An antibody Fv against a Rhodococcus transcriptional regulator

The target is a transcriptional regulator from Rhodococcus, or possibly one domain of it: MSADSDLPRHPLLGLDDVVHQKTRLAILTLLGDGIEVDFSFLRSTLGLTDGNLGRHLEILATAGYIAVRKSYNGRRVLSWVRITESGRLALAAEANALRALLHPFTAPLTPGGEQHPD

The starting antibody Fv is: VH: EVQLVESGGGLVQPGGSLRLSCAASGFIFSIAPIHWVRQAPGKGLEWVASINRYKGKTYYADSVKGRFTISADTSKNTAYLQMNSLRAEDTAVYYCARSSPSSKDQTLIPYWGQGTLVTVSS VL: DIQMTQSPSSLSASVGDRVTITCRASQSINDLLAWYQQKPGKAPKLLIYSADILKSGVPSRFSGSRSGTDFTLTISSLQPEDFATYYCQQSDSYPLTFGQGTKVEIK

Predicted structure:
Amino acid sequence: MSADSDLPRHPLLGLDDVVHQKTRLAILTLLGDGIEVDFSFLRSTLGLTDGNLGRHLEILATAGYIAVRKSYNGRRVLSWVRITESGRLALAAEANALRALLHPFTAPLTPGGEQHPD
Amino acid sequence: EVQLVESGGGLVQPGGSLRLSCAASGFIFSIAPIHWVRQAPGKGLEWVASINRYKGKTYYADSVKGRFTISADTSKNTAYLQMNSLRAEDTAVYYCARSSPSSKDQTLIPYWGQGTLVTVSS
Amino acid sequence: DIQMTQSPSSLSASVGDRVTITCRASQSINDLLAWYQQKPGKAPKLLIYSADILKSGVPSRFSGSRSGTDFTLTISSLQPEDFATYYCQQSDSYPLTFGQGTKVEIK
């Protein structure tokens, strides 16, 4: 008898481990527009070393979630990163899963930021 | 989904004032540069002002400098354009727009709002 | 300031035609050139950035190219939904500057 078929499935079982890592999720959110972003911006914005950022970009690229393009300004080579269609869909799926997971635990917030006491 | 929704347009007399608002959602507001670009009826696109809170800078077209002020309230995810001493030539649809932050493509605009009409007429 | 000179100001073409629009920058902007499409009553929409890179979701019939400070937008086979005004914009620096626009009319 398979007891696993009778158990409720936790929402995290469907998360993509490539996307669900804090650094790679942050990278994808910065690329969400579908516009190229340079390596230096990603590094400085996320507070990463070159090696750490490079490793995460390689993991994302291997999964097909980003593409990297080189450009040249004289002798300097600049690396440009963009999200792929597959990456955009994976980010959306992650966002939806996290929203569903976290909703019961979030405190209600006052929308709009009104500060008038009554 | 990225959204930019302008409001505050309307009819105003020359010399008057208006404040335009741009309510933003679907992106990290604090790091994205925000622009106002206008289009007079039947005319081309003309940049008006920009705020880049990541770099702490504001920029203005010469035609509006001293009369218009761009600002933002991160707690409300809203950018503003205060327009004073309005002239007939300020009549246009005003678009809110945003860039992606970048060290190279400083002024690229991937997203535009739908615009709000400002008419300056006696 | 960087001036963008766009031509032609208007053109008429038939469905299926190859359409070419040009834009010249008054100084070097490397490849920092964007193309926008604007339909009547609507906001501009980004098509191409960095001179030749299509924004996600833009049909492959659109392409861009660069030769020095001269930039070209090409529509390889014009479709009815491509009736619009097209603008170039340098994305290098402030102030933001746009070409004057090219109105494409379908006969």

The site centres on a target loop, D33 to D38, in which the acidic D33, E36 and D38 are interspersed with G34 and the hydrophobic I35 and V37. Around it lie T29, L30, S40, F41 and T45 in helices, and R69 and W80 in strands. Target residues carry no prefix, while H: and L: mark the antibody's heavy and light chains, each numbered sequentially.

All structures and effects on binding here are computed estimates, not measurements. Each candidate is made from, and compared with, the best design so far, called the reference. At first this is the starting Fv, which has no reliably predicted position on the target.

The first candidate is L:Y49Q, and the predicted result is a loss of binding relative to the reference. The edit replaces an aromatic framework residue beside CDR-L2 with a flexible amide. Neither version can be placed on the target with confidence, so contacts cannot explain the loss. The tyrosine stays.

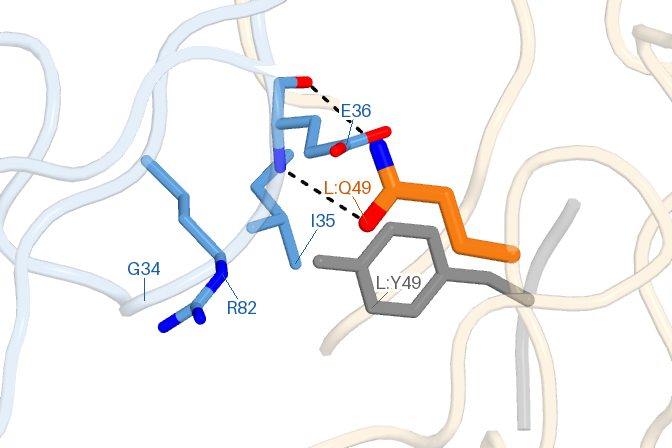
L:Y49Q is shown with target G34, I35, E36 and R82, with the old side chain gray, the new one orange and the target blue. The close-ups each come from a single predicted structure, whose polar contacts are dashed; the description keeps to bonds found in a majority of the models.

With L:N30D, modelled binding is about the same. The new aspartate in CDR-L1 only grazes N73, away from the central loop, and the added charge appears to find no useful partner. The edit is not kept.

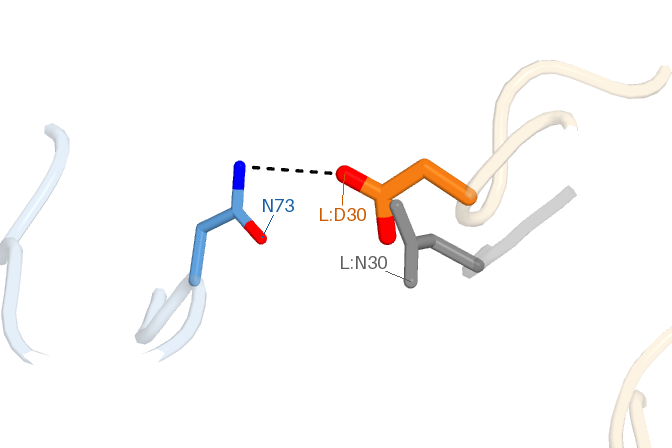
L:N30D is shown with target N73.

As a result of H:K104W/L:Y49H, predicted affinity is lost. A bulky indole replaces a positive charge in CDR-H3, and a smaller, more polar ring replaces the framework tyrosine. The binding mode remains unresolved, and neither edit can be blamed alone. The starting Fv remains the reference.

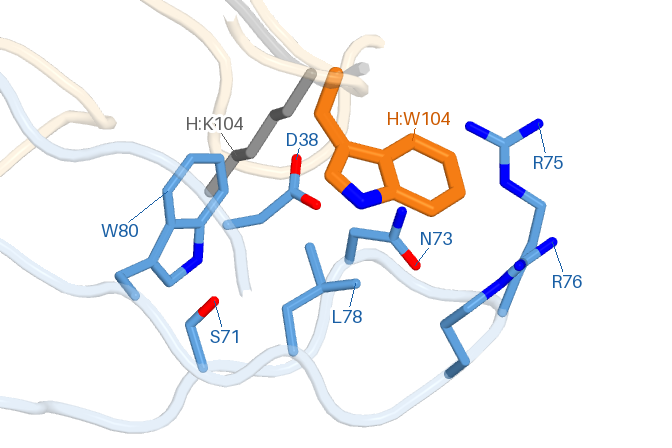
H:K104W is shown among target residues including D38, R76, L78 and W80.

Per the model, H:S102R probably boosts affinity for the target. With serine at this CDR-H3 position the Fv has no settled pose, whereas the arginine hydrogen-bonds to the backbone of E36 and lies against W80. Its long side chain ends in a flat group of hydrogen-bond donors, suited to both a backbone carbonyl and an aromatic ring, and this plausibly anchors the loop. The candidate becomes the reference.

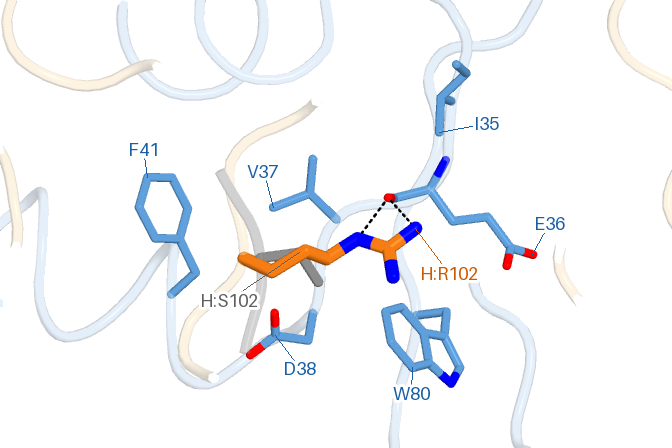
H:S102R is shown with target I35 to D38, F41 and W80.

With H:A32Y/H:P101A/L:K55R, binding is expected to increase. In CDR-H1, H:Y32 brushes T29 and L30, where the alanine had no lasting contact. In CDR-H3, H:A101 rests on F41 as the proline did, and in CDR-L2, L:R55 skims I35 as the lysine did. Meanwhile H:Y54 leaves F41 and T45, and H:S100 loses its hydrogen bond to D33. These contacts do not explain the gain or single out an edit, and all three are carried forward.

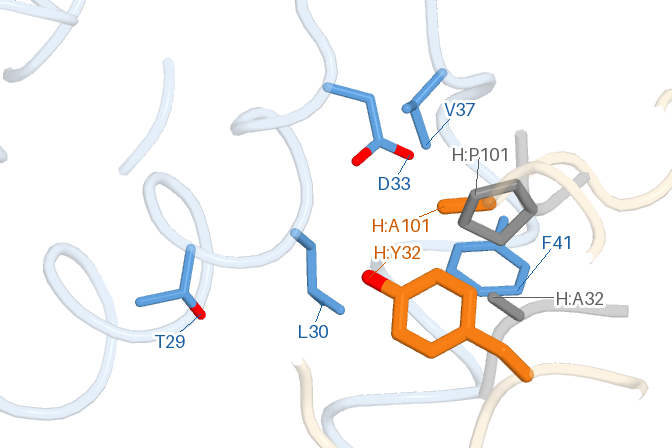
H:P101A and H:A32Y are shown with target T29, L30, D33, V37 and F41.

For H:R98K, the computed result is a loss of binding relative to the reference. Either residue, at the base of CDR-H3, forms a salt bridge with D33. With lysine, however, H:Y111 loses its hydrogen bond to that aspartate, while L:R55 settles against I35. Charge alone seems insufficient, and the forked end of arginine may hold the carboxylate in a better geometry. H:R98 stays.

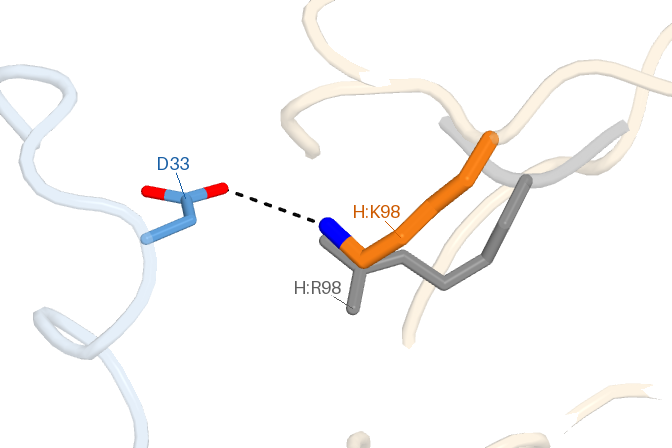
H:R98K is shown with target D33.

With L:R55Y, predicted binding suffers. The tyrosine presses against I35, which the arginine hardly reached, and H:L108 also comes into contact with I35. The extra hydrophobic contact may not repay the removal of a positive charge beside an acidic loop. The reference keeps its arginine.

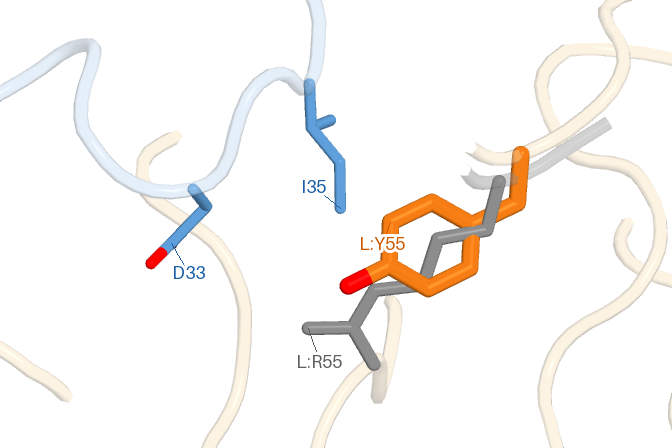
L:R55Y is shown with target D33 and I35.

As a result of H:R102M/H:Y111R, a great deal of predicted affinity is lost. H:M102 lies against V37 and F41, giving up the arginine's hydrogen bond to the E36 backbone and its contact with E36 and W80. The neighbouring H:S103 also loses its hydrogen bonds to D38.

At the end of CDR-H3, H:R111 trades the tyrosine's hydrogen bond to D33 for a salt bridge and also bonds to the G32 backbone. H:P110 and L:R55 gain contact with D33, and L:Y49 with E36. The broken hydrogen bonds along E36 and D38 probably outweigh these additions, although the effects of the two edits cannot be separated. Both are dropped.

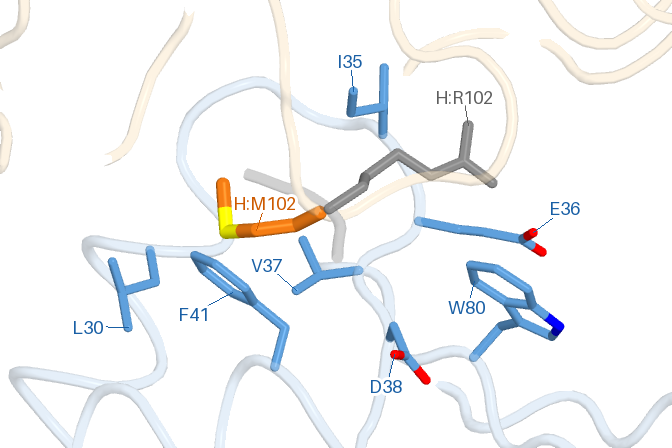
H:R102M is shown with target L30, I35 to D38, F41 and W80.

The model suggests that H:Y111V raises affinity. The tyrosine lay against D33 and hydrogen-bonded to it, while the valine scarcely reaches it. Other residues adjust: H:P110 moves from I35 to D33, L:R55 bonds to the D33 backbone, and H:S103 exchanges its packing against F41 for a hydrogen bond to that residue's backbone. The smaller side chain may let the surrounding loops seat better, which would repay the loss of its own bond. This candidate becomes the reference.

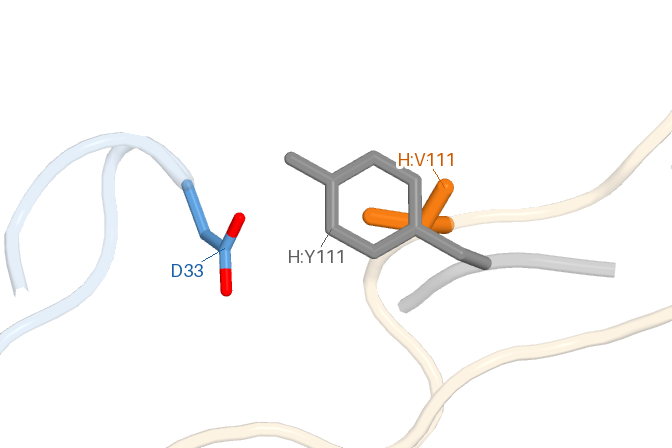
H:Y111V is shown with target D33.

Once H:R102T/H:S103K/H:P110V is introduced, binding is expected to decrease sharply. H:T102 touches V37 and F41 but lacks the bond to the E36 backbone. H:K103 makes no persistent contact, whereas the serine bonded to D38 and the F41 backbone. H:V110 retains the contact with D33 and adds I35, while L:Y49 gains E36 and L:R55 stops resting on G34. As with the methionine candidate, a large loss accompanies the removal of hydrogen bonds from H:102 and H:103, suggesting that nonpolar contact is a poor substitute. None of the edits is kept.

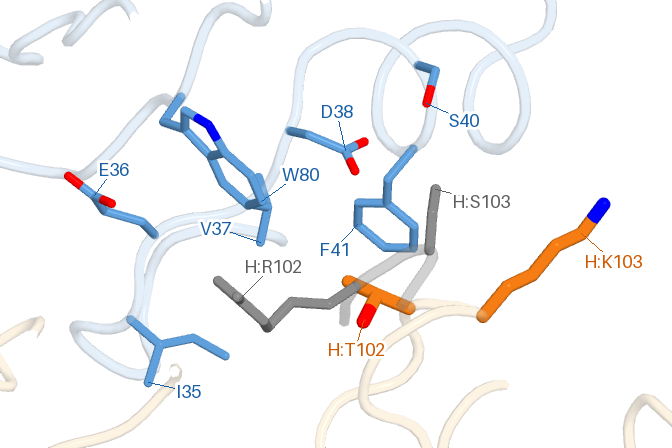
H:R102T and H:S103K are shown with target I35 to D38, S40, F41 and W80.

For H:S99A/L:I53R, the predicted result is a gain in binding over the reference. In CDR-L2, the isoleucine only grazed E36 and R69, whereas the arginine forms a salt bridge with E36 and lies alongside R69. Arginines can stack despite their like charges, especially with a carboxylate nearby. Neither serine nor alanine at H:99 in CDR-H3 has a steady target contact, so the salt bridge is the likelier cause, though an effect on loop shape remains possible. Both edits enter the reference.

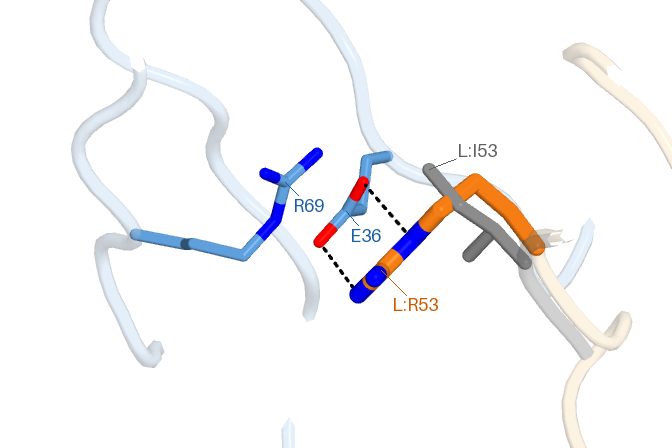
L:I53R is shown with target E36 and R69.

With H:K55E/H:D105Y, modelled binding suffers. H:55 in CDR-H2 has no regular partner before or after. In CDR-H3, the tyrosine replaces an unengaged aspartate, meets I35, E36 and W80, and hydrogen-bonds to E36. The pose shifts, bringing L:L46 to I35 and L:S56 to I83, but H:R102 loses I35 and the E36 backbone, and the H:S103 backbone releases D38. The new contacts appear to displace more valuable ones, and the reference stands.

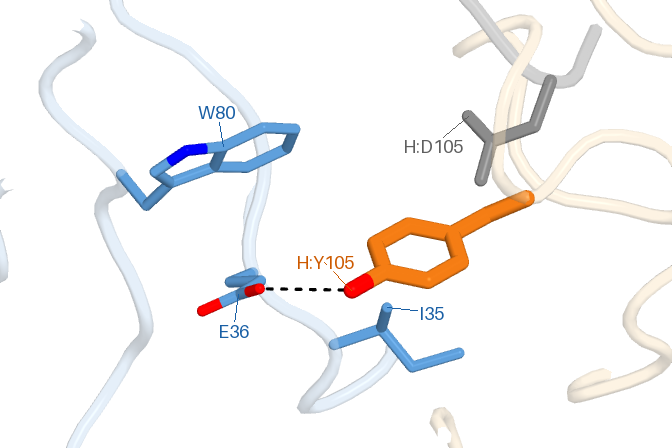
H:D105Y is shown with target I35, E36 and W80.

As a result of H:K55E/L:D92K, computed affinity falls. These charge reversals in CDR-H2 and CDR-L3 involve no stable target contact in either form, so the contacts leave the loss unexplained. Neither edit is retained.

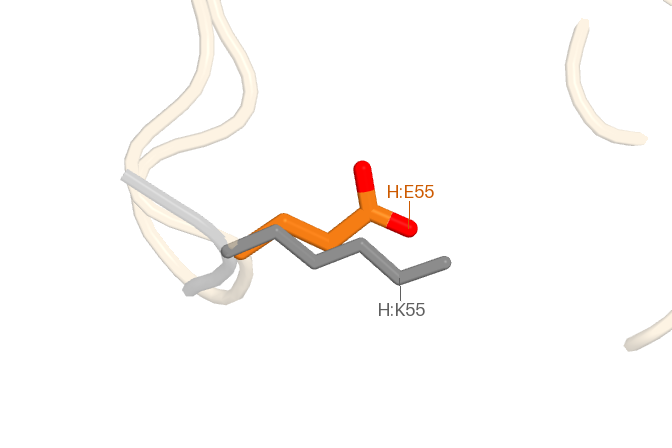
H:K55E is shown with no target residue near enough to be drawn.

Per the model, H:D105Y alone probably lowers affinity by a wide margin. Unlike the aspartate, the tyrosine again engages I35 and E36, while H:L108 reaches I35 and L:S56 bonds to the I83 backbone. Again H:R102 loses its hold on I35 and E36, and H:S103 its backbone bond to D38. The tyrosine thus suffices for this disruption, probably by competing with H:R102 for the same patch. The contacts do not show why the loss is milder alongside H:K55E. The edit is rejected.

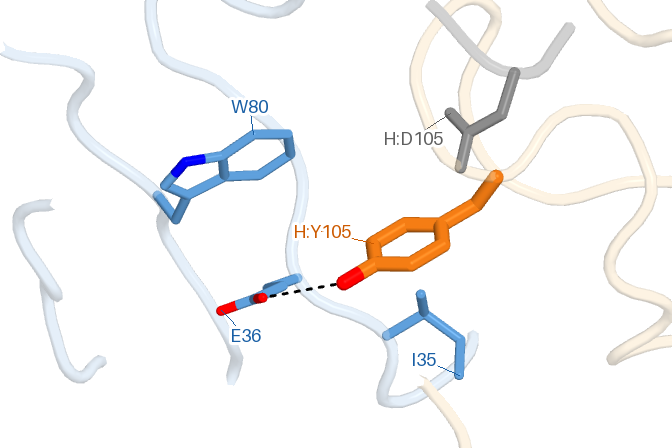
H:D105Y, as a single edit, is shown with target I35, E36 and W80.

The best design overall carries H:A32Y/H:S99A/H:P101A/H:S102R/H:Y111V/L:I53R/L:K55R. It has a confidently modelled interface and is predicted to bind far better than the starting Fv. Its sequence is: VH: EVQLVESGGGLVQPGGSLRLSCAASGFIFSIYPIHWVRQAPGKGLEWVASINRYKGKTYYADSVKGRFTISADTSKNTAYLQMNSLRAEDTAVYYCARASARSKDQTLIPVWGQGTLVTVSS VL: DIQMTQSPSSLSASVGDRVTITCRASQSINDLLAWYQQKPGKAPKLLIYSADRLRSGVPSRFSGSRSGTDFTLTISSLQPEDFATYYCQQSDSYPLTFGQGTKVEIK

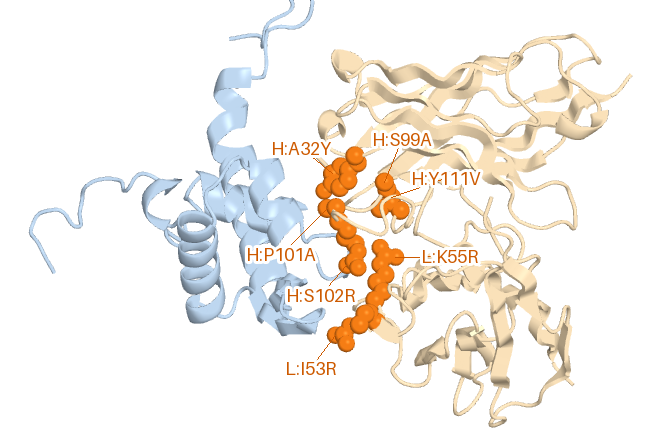
The final complex is shown with the target pale blue, the Fv pale orange and the side chains that differ from the start as orange spheres.

The predictions favor a binder that engages both the acidic side chains and the backbone of the loop from D33 to D38. In CDR-H3, this means arginine at H:98 to pair with D33, arginine at H:102 to cover I35 and bond to the E36 backbone, and a small hydrogen-bonding serine at H:103 for D38 and the F41 backbone. H:A101 against F41, H:P110 against D33 and H:I31 against T45 add close packing, and a compact valine is preferred to tyrosine at H:111.

In the light chain, the predictions favor tyrosine at L:49 against I35 and E36, arginine at L:53 for the E36 carboxylate, and arginine at L:55 for the D33 backbone, with L:S56 hydrogen-bonding to G34. They argue against lysine at H:98, glutamine at L:49, and tyrosine at L:55 or H:105. Above all, they disfavor extra hydrophobic contact that comes at the expense of the hydrogen bonds made by H:R102 and H:S103.